Shaping a minibinder against an Actinomycetota virulence factor domain

The surface this binder covers runs across strands, helices and loops of a virulence factor domain-containing protein from Actinomycetota. It mixes aromatic and aliphatic side chains with charged ones. None of the binders here has been made or tested; their structures and binding effects are all computed.

The target sequence is: MATYQILYWDAIPVGVKATRDGRRGRVRKHLSSRFQIAVDAVATATGRTGEQTYMAGWSWGEPAEEPGDPRQVADRVVERLEADYPPRRLSDLRRSIIAAHRRGLNHREPG

The starting minibinder, 92 residues long, is: SFENLFVGRLVAIVAAFMGDADEEEILKEAEKRLKKRGVPKEKREFYSKIIYLRIMVQKYKNDPEKKAKYEKELREVEKEFRAVLAKLKAQQ

Predicted structure:
């Protein structure tokens, strides 16, 4: 069993870390570059390119466990994320984040 | 400037992904990202160290002793880098 977490910017995954015994045997693996490209596109479109606003977008997901050593778990989780986010789904996610951000800016509407 | 925005963005992403890593691992990640962006080898050593030190200054912002230590190291590296850049410009 190894524990892993997914690194997100807003709702976009970009990488995985996995470990079995805390710091010993830690494995980090990036998703393909299209995910980072999507992050940069969303950050630009929502004006979150300043040091504080870009930094604030990063978060680690909740820890989860899977069988295998940290490398096996990281590889499997990355492969699953790549498959779960084909280009259309990643594009929809990007547009959804931008739309939600714009709704937050315009939330002064009478309700 | 572009260089300040560029370096600041690298500090943020390397800090997020490598925040629990040691110095060697952080320097290797910074080097990889600088190389991918086409930064020449002569500058990569300096920029990677600057990125690492800026991460450490931010990490220890509430620890005056450690923050001051890393700030001092950062100023020393930046001074050396300016000297190297001045030398390279003089050779043009």
């Amino acid at each position: 069993m190894a524990t892993y977490q997914i690194l997100y910017w807003d709702a976009i995954p970009v990488g995985v870390k996995a470990t079995r015994d805390g710091r010993r045997g830690r494995v980090r693996k990036h998703l393909s570059s299209r995910f980072q490209i999507a992050v940069d596109a969303v950050a630009t479109a929502t004006g979150r390119t300043g040091e504080q606003t870009y930094m604030a977008g990063w978060s680690w997901g909740e820890p989860a466990e899977e069988p295998g050593d940290p490398r096996q778990v990281a590889d499997r989780v990355v492969e699953r994320l790549e498959a779960d986010y084909p280009p259309r789904r990643l594009s929809d996610l990007r547009r959804s984040i931008i739309a939600a951000h714009r709704r937050g800016l315009n939330h002064r509407e009478p309700g | 400037s572009f260089e300040n925005l560029f370096v600041g963005r690298l500090v943020a992403i390397v800090a997020a992904f490598m925040g629990d890593a040691d110095e060697e691992e952080i320097l290797k990640e910074a080097e990889k990202r600088l190389k991918k962006r086409g930064v020449p080898k002569e500058k990569r050593e300096f920029y990677s160290k600057i990125i690492y030190l800026r991460i450490m200054v931010q990490k220890y912002k509430n620890d005056p002793e450690k923050k001051a230590k890393y700030e001092k190291e950062l100023r020393e590296v930046e001074k050396e880098f300016r000297a190297v850049l001045a030398k390279l410009k003089a050779q043009q």

Each mutant is built on the best design so far, called the reference, and compared with it.

Binder F17, in helix 1, rests against target L7, G15, R28 and W60, while binder D20 forms salt bridges with target K17, R26 and R28. Do F17Q and D20E together improve or spoil binding? They are predicted to spoil it badly. No reliable binding arrangement emerges. Losing the aromatic ring is a plausible cause, though the two replacements cannot be separated.

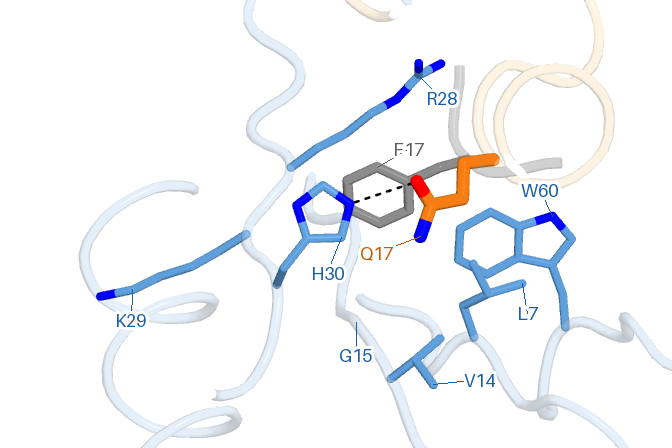
F17Q beside target L7, G15, R28 and W60, with the old side chain gray, the new one orange and target residues blue. These views use one predicted model apiece and draw its polar contacts as dashes; a bond that most other predictions lack is treated as absent in the text.

Binder A21, in the loop after helix 1, grazes target R28. Should we worry that A21V might wreck binding? Yes, predicted binding is far worse. The binder has no dependable placement, perhaps because branched valine distorts the loop.

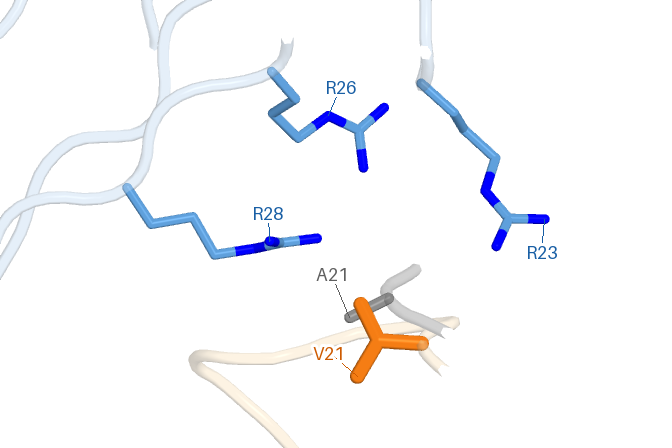
A21V near target R23, R26 and R28.

In helix 2, binder E25 just reaches target R28. Does E25Q compromise binding? Yes, modelled binding suffers. Q25 makes no lasting contact, and binder D20 loses its salt bridge to target K17. The negative charge may help near this basic patch.

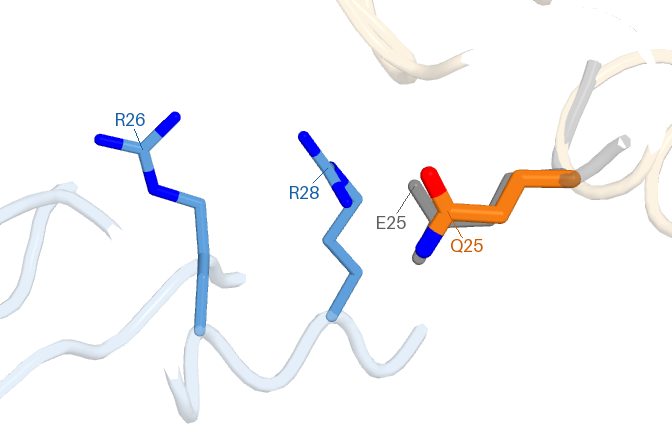
E25Q near target R26 and R28.

Binder E29, also in helix 2, has no consistent target partner. Is binding tighter or looser after E29W? Much looser, by prediction. The complex becomes uncertain, which the contacts do not explain.

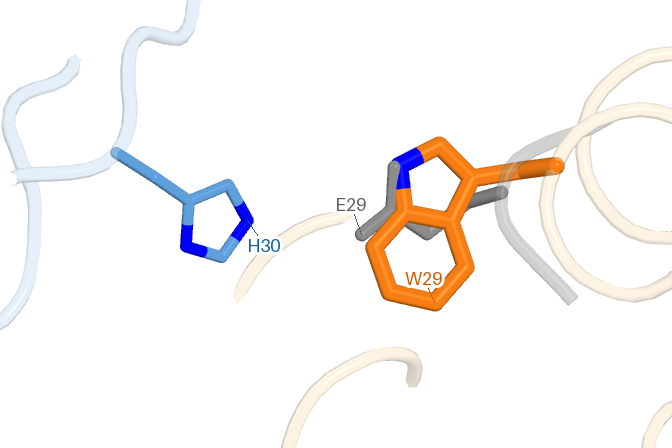
E29W near target H30.

In helix 1, binder L5 makes no regular target contact, and binder R9 lies against target Y54. Can a mutant with L5I and R9M out-bind the reference? Yes, it is predicted to, and it becomes the reference. I5 finds no firm partner, M9 keeps the Y54 contact, and binder R33 gains a hydrogen bond to target H30. Methionine may suit the aromatic neighbor better, but either replacement could be responsible.

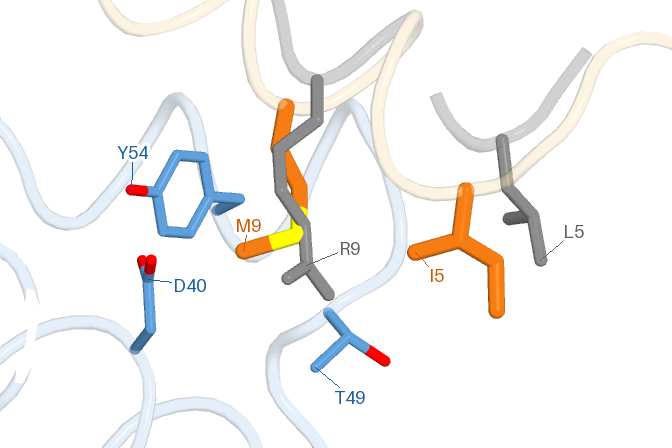
R9M and L5I with target D40, T49 and Y54.

Binder I13, in helix 1, leans on target W58. Does I13V help or harm binding? It helps in the model, and is carried forward. V13 still meets W58, while binder M9, F17 and D20 gain contacts with target T49, K29 and R23 respectively, though D20 loses its bridge to target K17. The smaller side chain may let the helix settle closer.

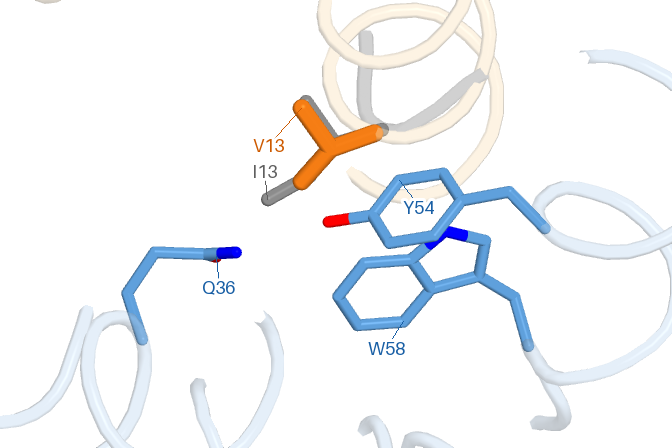
I13V with target Q36, Y54 and W58.

Binder K36, in helix 2, has no stable target contact. Is there reason to fear K36L? Yes, binding is predicted to worsen. Leucine finds no partner either, so the contacts leave the loss unexplained.

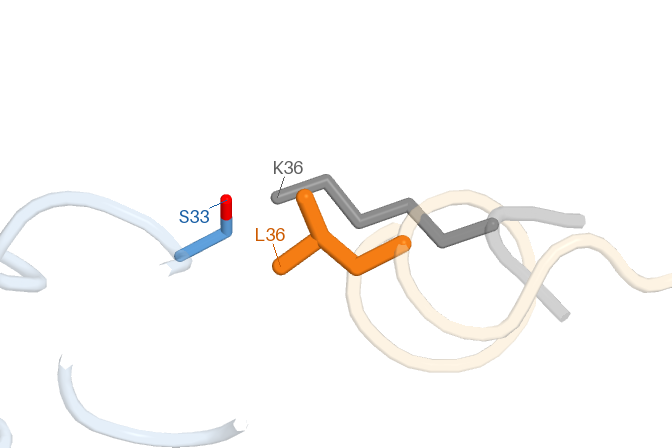
K36L near target S33.

Binder I5 now brushes target T49. Does I5M weaken binding? No, predicted binding is about the same, and the reference keeps I5. Methionine sits more fully against T49, but that contact apparently adds little.

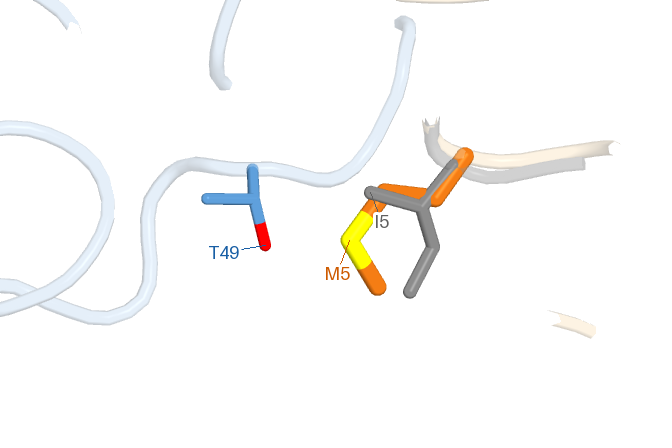
I5M beside target T49.

Binder F17 nestles among target L7, G15, R28, K29, H30 and W60, and binder A21 skims R28. Tighter or looser with F17L and A21I? Far looser, the prediction says. No convincing complex forms. Leucine may be a poor substitute for the broad ring, or isoleucine may disturb the loop, as suspected for valine.

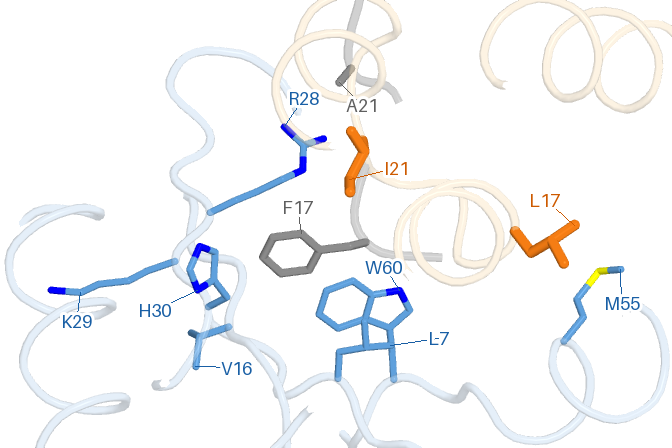
F17L and A21I, laid onto the reference's pose, with target L7, R28, H30 and W60.

In helix 1, binder A12 touches target Y54 and M55, and binder V13 touches target W58. Can A12I with V13L beat the reference? No, its computed binding falls far short. Those contacts persist and I12 adds target E51, but binder A16 loses target L7, and binder R54 loses its salt bridge to E51. The combined bulk probably props the helix away from the surface.

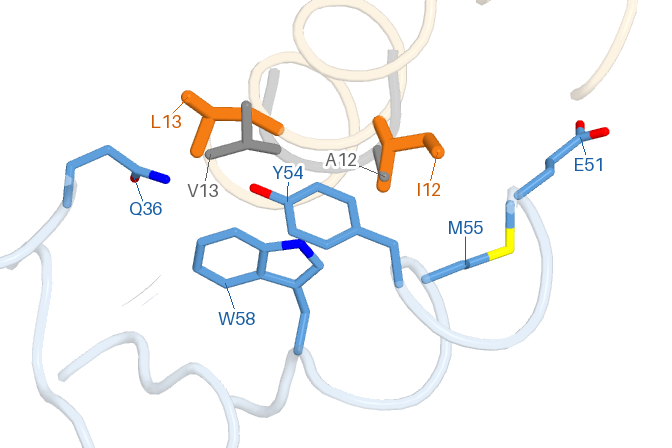
A12I and V13L with target E51, Y54, M55 and W58.

Binder R54 reaches from helix 3 to pair with target E51. Does R54A improve or spoil binding? It is expected to spoil it severely. Alanine has no lasting contact, the binder shifts, and its M9 leaves target T49. The salt bridge seems to help hold the binder in position.

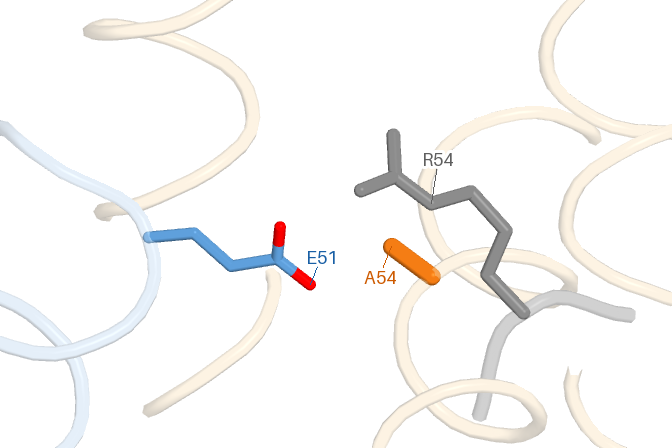
R54A near target E51.

Binder M9 lies against target D40, T49 and Y54. Should M9K worry us? Yes, predicted binding drops. Lysine keeps only Y54, and binder D20 loses target R23. Despite the acidic D40 nearby, this site appears to prefer an uncharged chain.

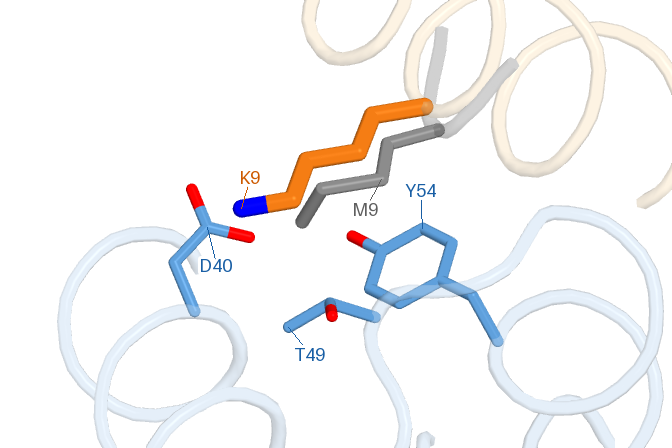
M9K with target D40, T49 and Y54.

Does M9I, replacing that same methionine against target D40, T49 and Y54, compromise binding? Yes, heavily, according to the model. The binder cannot be placed with confidence. Hydrophobicity alone seems insufficient, and methionine's flexible, unbranched reach may be what fits.

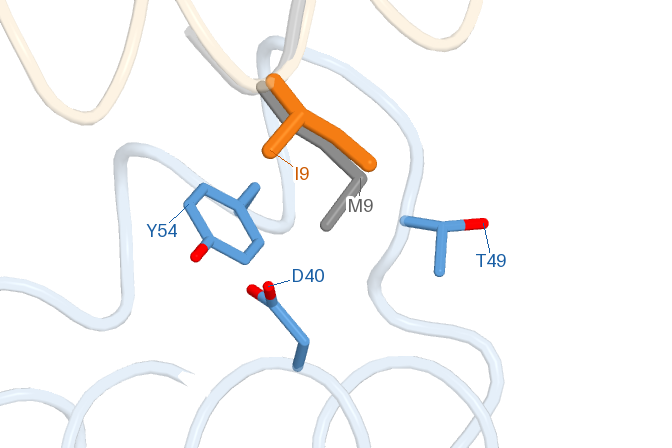
M9I with target D40, T49 and Y54.

Binder V11, in helix 1, grazes target E51, the salt-bridge partner of binder R54. Do V11M and R54T tighten or loosen binding? They loosen it greatly in the prediction. Neither new residue holds on to the target, and binder D20 loses target R23. A new bridge from binder E25 to target R28 does not compensate. Given R54A, the missing arginine is the likelier cause.

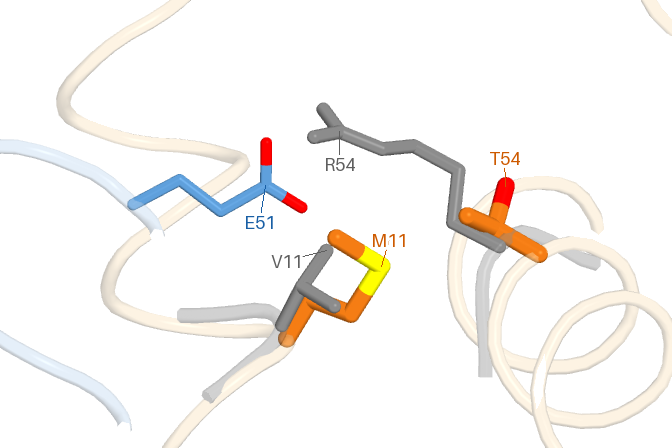
R54T and V11M near target E51.

Binder E25 lightly touches target R28, while binder R54 pairs with target E51. Can E25N with R54P out-bind the reference? No, it is predicted to fall far behind. No trustworthy arrangement appears. Both replacements remove charges that seemed useful earlier, and proline may also disrupt helix 3.

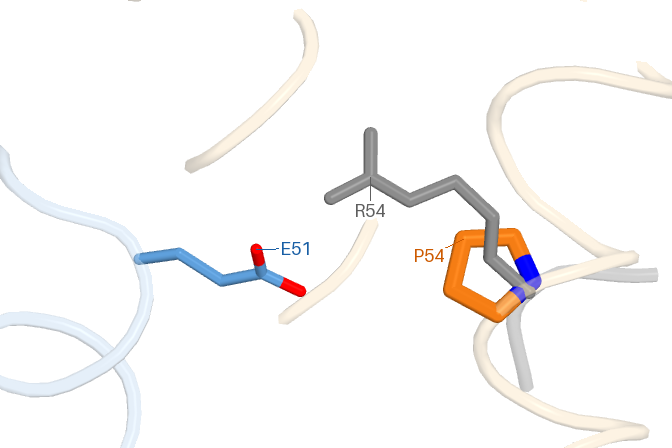
R54P near target E51.

Binder K32, in helix 2, makes glancing contact with target H30. Does K32Y improve or spoil binding? It improves predicted binding and joins the reference. Y32 and binder E29 now both rest against H30, and binder R33 gains a hydrogen bond to target Q36, although binder F17 loses target K29. The ring probably offers histidine a broader surface than lysine does.

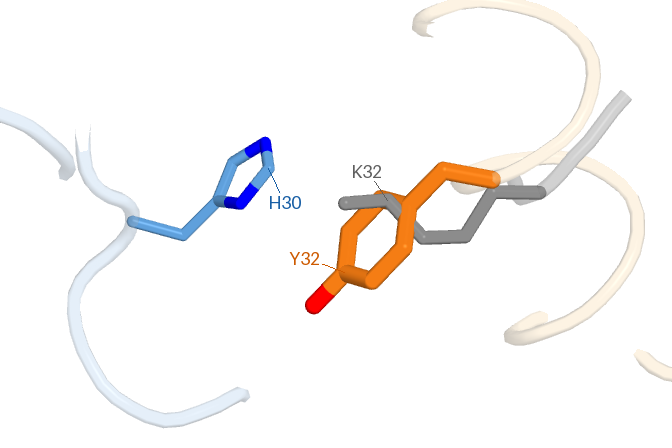
K32Y beside target H30.

In helix 2, binder L27 has no regular target partner, and binder K36 now skims target S33. Should we be concerned about L27K with K36L? Yes, binding is expected to weaken. K27 finds no partner and L36 still only skims S33, so the contacts give no explanation, though K36L was also unfavorable alone.

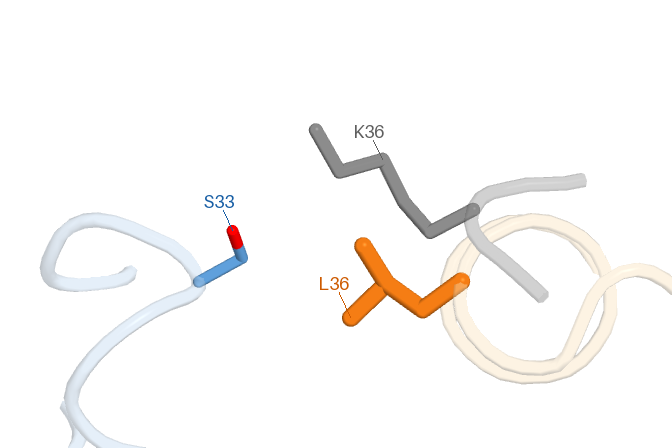
K36L near target S33.

Binder A12 sits against target Y54 and M55. Does A12S compromise binding? No, modelled binding is essentially unchanged, and the reference keeps alanine. Serine retains both contacts and adds a hydrogen bond to target W58, whose benefit may be offset by the cost of taking a hydroxyl out of water.

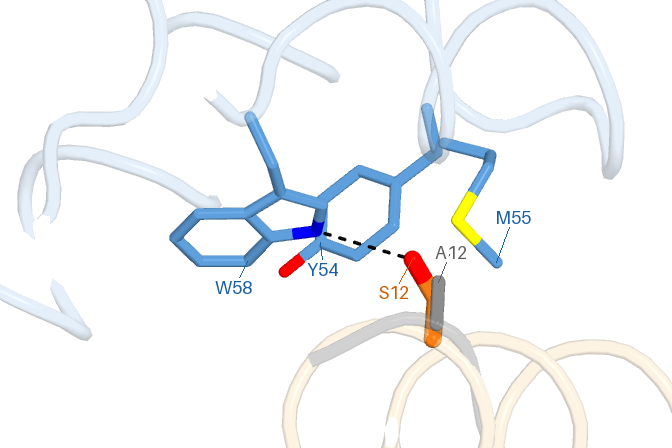
A12S with target Y54, M55 and W58.

The best design overall carries L5I, R9M, I13V and K32Y. Its predicted binding is far better than that of the start, and its interface is modelled with confidence.

Its sequence is: SFENIFVGMLVAVVAAFMGDADEEEILKEAEYRLKKRGVPKEKREFYSKIIYLRIMVQKYKNDPEKKAKYEKELREVEKEFRAVLAKLKAQQ

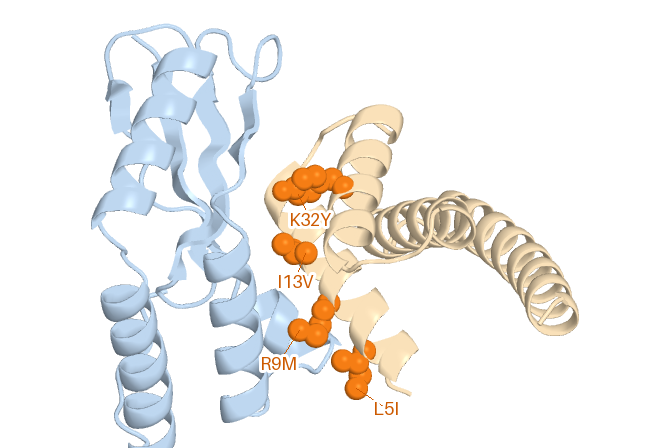
The whole final complex, with the target pale blue, the binder pale orange and side chains that differ from the start as orange spheres.

The predictions favor a closely fitting helix 1. That means flexible, uncharged methionine at binder position 9 against target D40, T49 and Y54, small alanine or serine at 12 beside target Y54 and M55, and compact valine at 13 on target W58. Binder F17 spans target L7, G15, R28, H30 and W60 and seems worth keeping, although it was never replaced alone.

Around that core, the predictions favor tyrosine at binder position 32 against target H30 and arginine at 54 for target E51, though that bridge is not among the final model's main contacts. Binder D20 pairs with target R26, binder R37 pairs with target D40, and glutamate is preferred to glutamine at binder position 25. The binder changes to avoid are added bulk at 12 and 13 together, branching or positive charge at 9, branched residues at 21, tryptophan at 29, leucine at 36 and loss of the arginine at 54.